# Fitting a minibinder to a bacterial DUF469 protein

The binder in this tutorial covers a mixed surface on a bacterial DUF469 domain-containing protein: a stretch of sheet with small and nonpolar side chains, an acidic helix, and several loops. The binder has 68 residues and three helices. Structures and outcomes here are computed rather than measured, so read every effect on binding as a prediction.

Target sequence: MANRSRRLRKKLRVDEFQEMGFDISFNFPVGTAEETIDAVVDAMIDEVIEPRKLAFAGSGHLAWEGMICTQQLGKCSEEDRAAVKAWLEGKGMEAVVVTELFDLWYGEPA

Starting binder: SLLNFRQVRELADIVAEEFLKENDVKGKSRREIVKEGIEFFREKYPNVEVSEKFVNFIGFEPFYPARR

Structure prediction before any mutation:
């Protein structure tokens, strides 16, 4: 196993410098009011994203797409994926997709 | 010429600080703040290109309580 220096690991974005995230998509039921859409997205951030020290960057109206990563250098986990999925399904979101984890530097979001 | 994800994260922090110094976001939805943040970014940094998949990160990240 190659023993890379810390400086090289940082430059290559591997090991402790690797960043892992995932994509999400979900739909509000047809006819959902603008205020409800905004309130649910705010609640997702307040109730699951922020408490887990994650960040969410996304957009939409009824159909939402976005990306989740950590607030600081780090890796999202399988527990993070599960928590976000469960939260969205528990709120009655439709067509919930939570992708596999991918390397934010070298990987392409699905 | 497109920024990579690391560069986008660093730029988003800078843009957030600048935007919030000049703009009051109280009472605005996150969608509205993202739109305004992206417009602010485009006005202040007209020659910086960011891929569409990352652009919402610039406008949305500043108002997510993730400011370190």
């Amino acid at each position: 196993m190659a023993n890379r220096s810390r400086r090289l690991r940082k430059k290559l974005r591997v090991d402790e410098f690797q960043e892992m995230g995932f994509d999400i998509s979900f739909n509000f039921p047809v006819g959902t009011a603008e205020e409800t859409i905004d309130a649910v997205v705010d609640a997702m951030i307040d109730e699951v994203i922020e408490p887990r020290k994650l960040a969410f960057a996304g957009s939409g109206h009824l159909a939402w797409e976005g990306m989740i990563c950590t607030q600081q250098l780090g890796k999202c986990s399988e527990e993070d994926r599960a928590a976000v999925k469960a939260w969205l399904e528990g709120k009655g979101m439709e067509a919930v997709v939570v992708t596999e984890l991918f390397d934010l530097w070298y990987g392409e979001p699905a | 010429s497109l920024l990579n994800f690391r560069q986008v994260r660093e730029l988003a922090d800078i843009v957030a600080e600048e935007f919030l110094k000049e703009n009051d976001v109280k009472g605005k939805s996150r969608r509205e703040i993202v739109k305004e943040g992206i417009e602010f970014f485009r006005e202040k940094y007209p020659n910086v290109e960011v891929s569409e998949k990352f652009v919402n990160f610039i406008g949305f990240e500043p108002f997510y309580p993730a400011r370190r």

Each round makes one or two swaps in the template, meaning the best design so far. Swapped residues always belong to the binder.

## Round 1: K28M

What happens when a loop lysine becomes methionine? K28M scores below the template. K28 has no steady contact with the target, yet the variant cannot be placed with confidence. The contacts do not explain this loss.

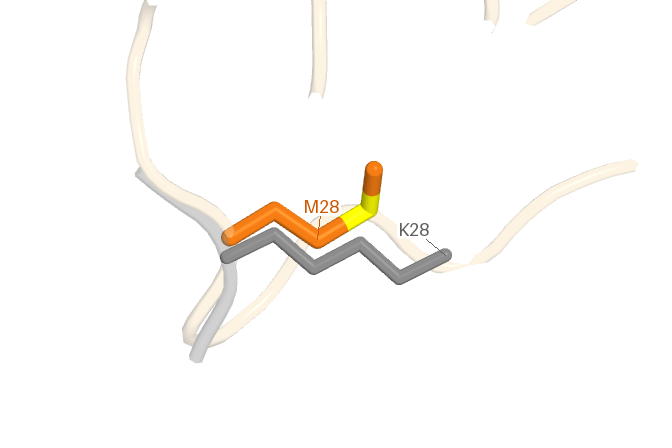
K28M laid onto the earlier pose, with the old side chain gray and the new one orange; target residues, blue in close-ups, are too distant to be drawn. The close-ups each come from a single predicted structure, whose polar contacts are dashed; the text goes by what most predictions agree on, which may be fewer bonds.

## Round 2: R30K

Can lysine stand in for arginine in helix 2? R30K is a poorer predicted binder. R30 forms a salt bridge with target D42 and rests against target I45, while the lysine variant has no reliable pose. Both are positive, so arginine's longer reach or its broad hydrogen-bonding tip may matter.

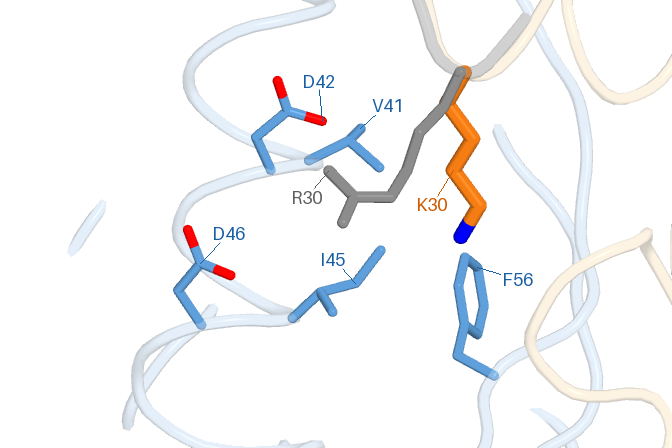
R30K laid onto the earlier pose, with target V41, D42, I45, D46 and F56.

## Round 3: F54Y and P62V

What do F54Y and P62V do together in helix 3? The pair scores far above the template and is carried forward. Y54 lies against target M67 as F54 did, and position 62 has no steady contact before or after.

The pose shifts, however. Binder R30 leaves target I45, meets V41 and gains a salt bridge to D38, while binder R31 settles against target E34. Replacing proline may relax the helix, and tyrosine adds a hydroxyl, but neither swap can take the credit alone.

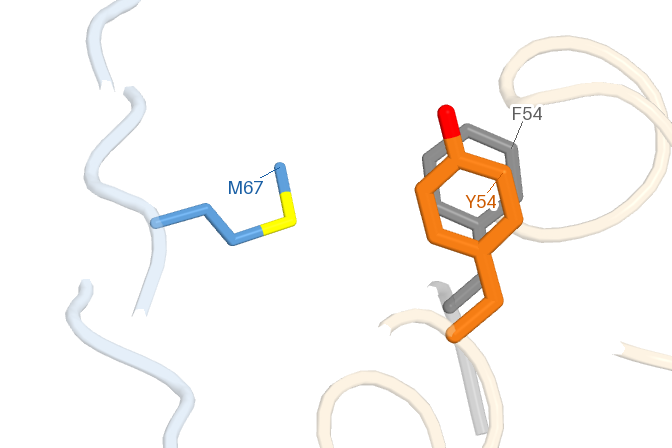
F54Y beside target M67.

## Round 4: R6E and E61M

How does a charge reversal in helix 1 combine with a charge removal in helix 3? R6E with E61M gives a better predicted binder, which becomes the template. Position 6 still touches target W105, position 61 still only grazes target A55, and binder Y64 gains contact with target Q71. Glutamate might suit the target's basic N-terminal stretch, but the contacts do not show which swap helps.

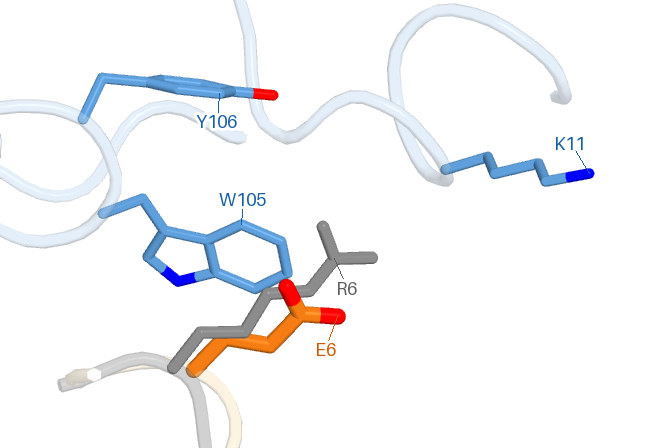
R6E with target K11, W105 and Y106.

## Round 5: R30E and M61R

What if position 30 turns negative and position 61 positive? R30E with M61R scores far below the template. R30 paired with target D38 and D42, whereas M61 only brushed target A55, and now no dependable pose emerges. Repulsion between E30 and those aspartates is plausible, though R61 may contribute.

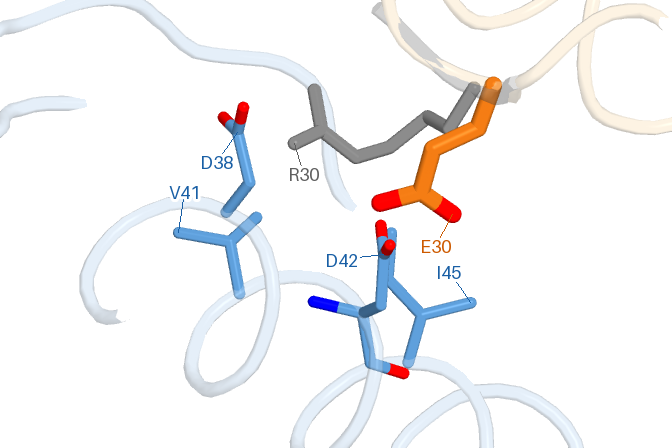
R30E laid onto the earlier pose, with target D38, V41, D42 and I45.

## Round 6: Q7E and R31E

How do new glutamates in helices 1 and 2 fare? Q7E with R31E makes a much poorer predicted binder. Position 7 has no steady contact either way. R31 formed salt bridges with target E34 and D38, but E31 finds no lasting partner, and the binder sits differently. The acidic helix probably disfavors another acid, although the swaps are not separated.

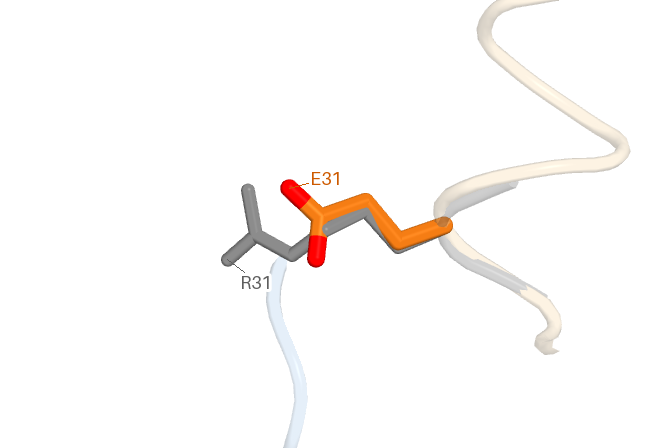
R31E with the old binder laid onto the new pose, and no target residue near enough to draw.

## Round 7: R31Y and N56Q

What about a ring at 31 and a longer amide at 56? R31Y with N56Q falls far below the template. R31 paired with target E34 and D38, while N56 in helix 3 touched target G58 and hydrogen-bonded to S59. The variant's placement is uncertain. Lost charge, an amide that overshoots its partner, or both could be responsible.

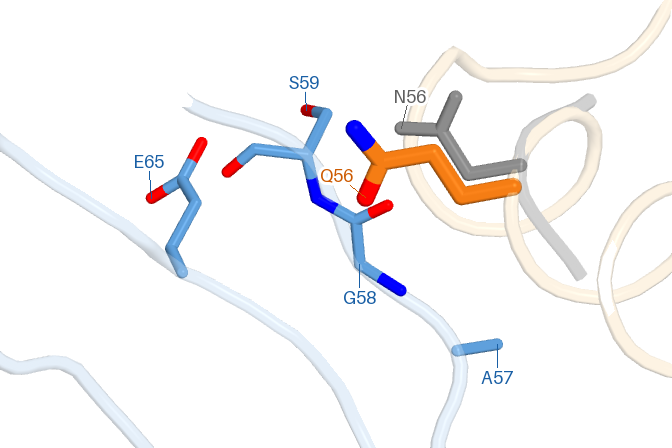
N56Q laid onto the earlier pose, with target A57, G58, S59 and E65.

## Round 8: R9M and R30K

Can methionine and lysine replace two arginines? R9M with R30K is a far poorer predicted binder, without a convincing pose. In helix 1, R9 formed a salt bridge with target E19 and hydrogen bonds to the backbone of T70 and Q71, which methionine cannot reproduce. R30K already hurt alone, so the cost of R9M is unclear.

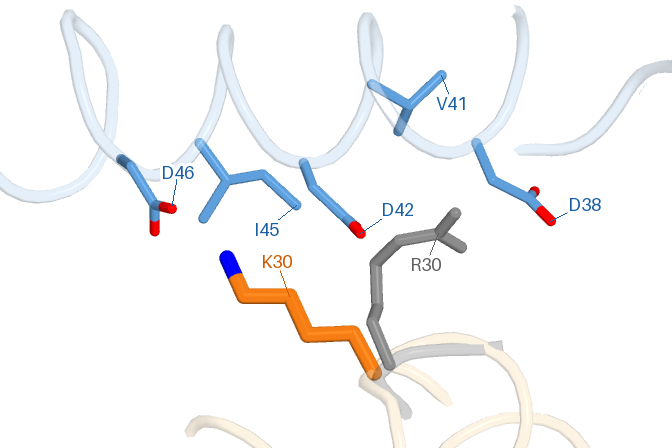
R30K laid onto the earlier pose, with target D38, V41, D42, I45 and D46.

## Round 9: F5V and F57W

What if one phenylalanine shrinks while another grows? With F5V and F57W, the design scores far below the template. F5 in helix 1 lay against target M67 and L104, and F57 in helix 3 covered target A57, M67 and C69. The variant cannot be placed reliably. Valine may leave a gap, or tryptophan may crowd this shared nonpolar patch.

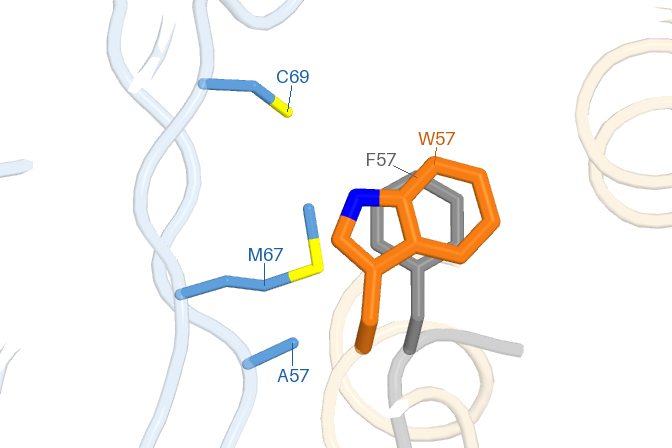
F57W laid onto the earlier pose, with target A57, M67 and C69.

## Round 10: R9T and F57D

How do short polar side chains do at 9 and 57? R9T with F57D yields a much poorer predicted binder whose pose is unresolved. Threonine is probably too short to reach target E19, T70 and Q71 as R9 did. Aspartate puts a charge where F57 covered nonpolar surface. Either could account for the drop.

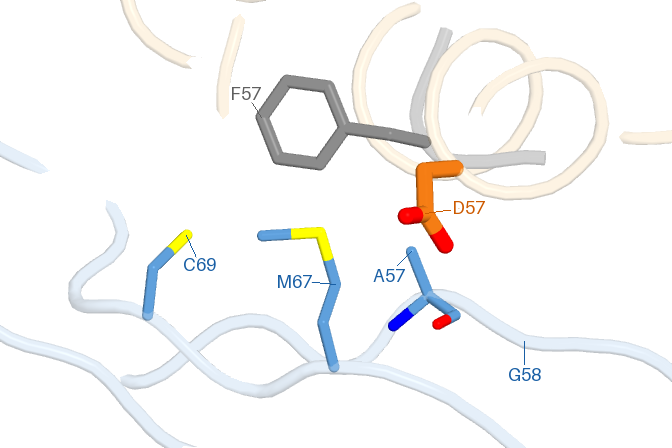
F57D laid onto the earlier pose, with target A57, G58, M67 and C69.

## Round 11: F60V

Does position 60 in helix 3 need a ring? F60V scores far below the template. F60 spread over target F56, A57 and G58, whereas V60 meets A57, M67 and C69 in a different pose. Alanine and glycine leave a low, open surface on the strand, which a flat ring probably covers better than valine.

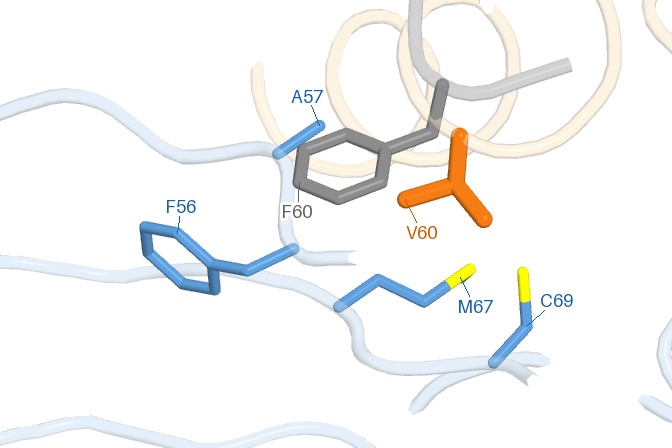
F60V with the old binder laid onto the new pose, showing target F56, A57, M67 and C69.

## Round 12: F5Y and R30M

What comes of adding a hydroxyl at 5 and removing the charge at 30? F5Y with R30M is a far poorer predicted binder. Y5 keeps target L104, reaches W105 and hydrogen-bonds to E19, but loses M67. M30 keeps target V41 without the salt bridges to D38 and D42. Elsewhere, binder R31 gains target W64, and binder Y64 loses target Q71. The new contacts apparently fail to repay the losses.

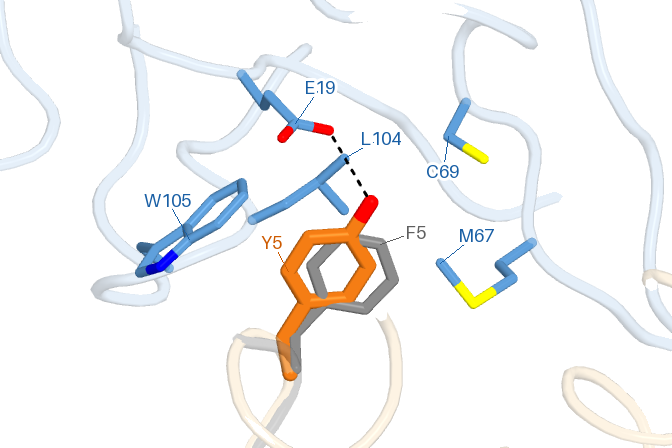
F5Y with target E19, M67, C69, L104 and W105.

## Round 13: Y64W

How does a larger ring fare at 64 in helix 3? Y64W lands far below the template. The tryptophan keeps target A55, Q71 and the hydrogen bond to the F56 backbone, trading E50 for I45 and I49. Binder F60 also gains target I45, but binder R9 loses its hydrogen bond to target Q71, and binder N56 leaves target G58. The extra bulk may disturb the fit elsewhere.

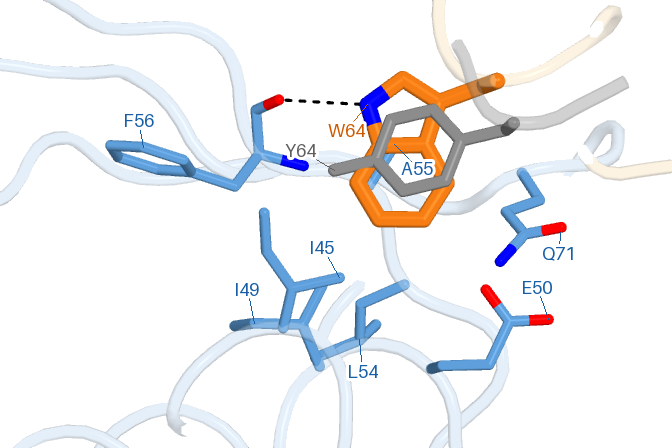
Y64W with target I45, I49, E50, L54, A55, F56 and Q71.

## Round 14: R30E and M61F

Does R30E behave differently alongside M61F? This pair also scores far below the template. R30's salt bridges and M61's glancing contact give way to an uncertain pose. Since R30E loses with either a charged or an aromatic residue at 61, the acid at 30 is the likelier cause.

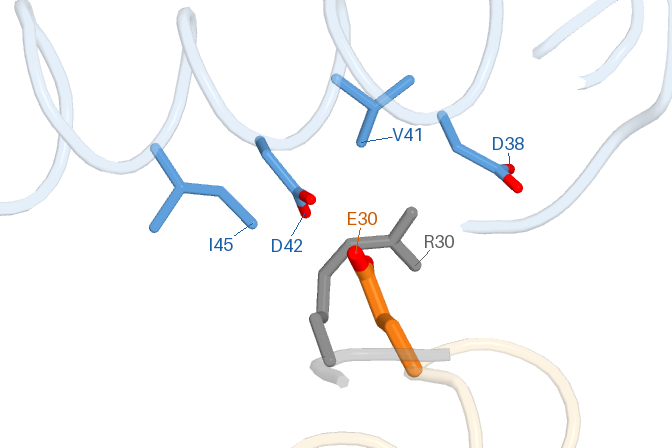
R30E with target D38, V41, D42 and I45.

## Round 15: P65A

What does alanine do in place of a helix 3 proline? P65A is a better predicted binder and becomes the template. Neither residue touches the target steadily, so contacts do not explain the gain. Alanine has the backbone NH that proline lacks, and may steady the helix beside binder Y64.

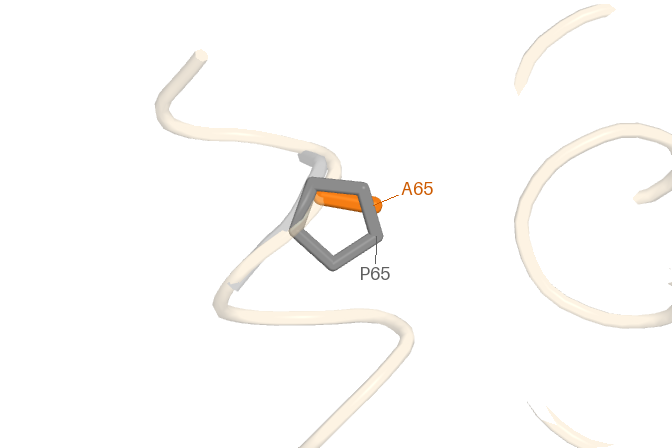
P65A, with no target residue near enough to draw.

## Round 16: E6R

What if position 6 returns to arginine? E6R scores about level with the template, so E6 stays. In this template E6 forms a salt bridge with target R13, whereas R6 brings a like charge close to it. Both rest against target R13 and W105. The charge here seems to matter little, hinting that E61M contributed in round 4.

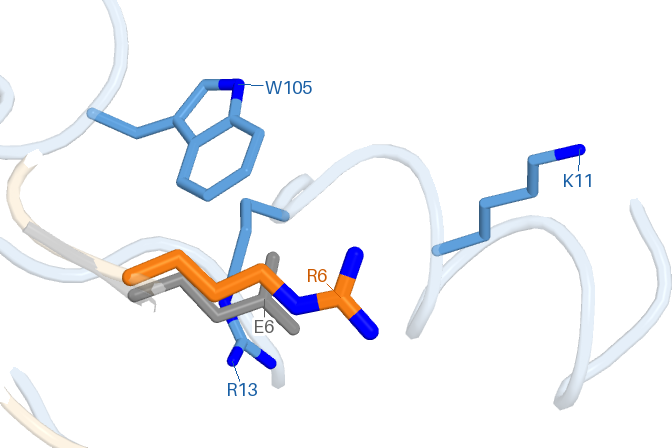
E6R with target K11, R13 and W105.

## The resulting design

The best design is the round 15 template, carrying R6E, F54Y, E61M, P62V and P65A. It scores far above the starting binder, and its interface is predicted with confidence.

Final binder: SLLNFEQVRELADIVAEEFLKENDVKGKSRREIVKEGIEFFREKYPNVEVSEKYVNFIGFMVFYAARR

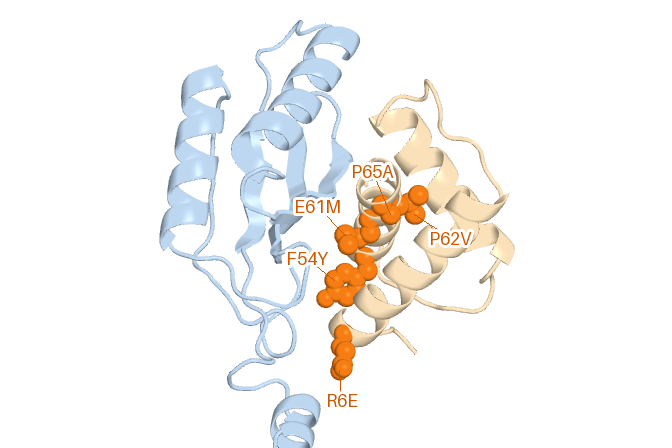
The whole final complex, with the target pale blue, the binder pale orange and side chains that differ from the start as orange spheres.

## What this target wants from a binder

Against the target's acidic helix, the predictions favor arginines: binder R30 for D38 and D42, and binder R31 for E34 and D38. Even lysine falls short at 30, while the evidence for 31 comes from paired swaps. Binder R67 also pairs with target D46 and E50, and binder K53 with target D23, though neither was varied.

Over the sheet, the predictions favor rings of the existing sizes. Binder F60 covers target F56 to G58, binder Y64 sits by target A55, and binder F5, Y54 and F57 gather around target M67. Binder R9 and N56 add polar links to target E19 and S59, respectively. Positions 5, 9, 54, 56 and 57 were changed only in pairs, so their individual weight is uncertain.

The predictions also favor a helix 3 without its prolines, most clearly at 65. They disfavor acids facing the acidic helix, valine at 60 and tryptophan at 64, even though that larger ring reaches new parts of the target.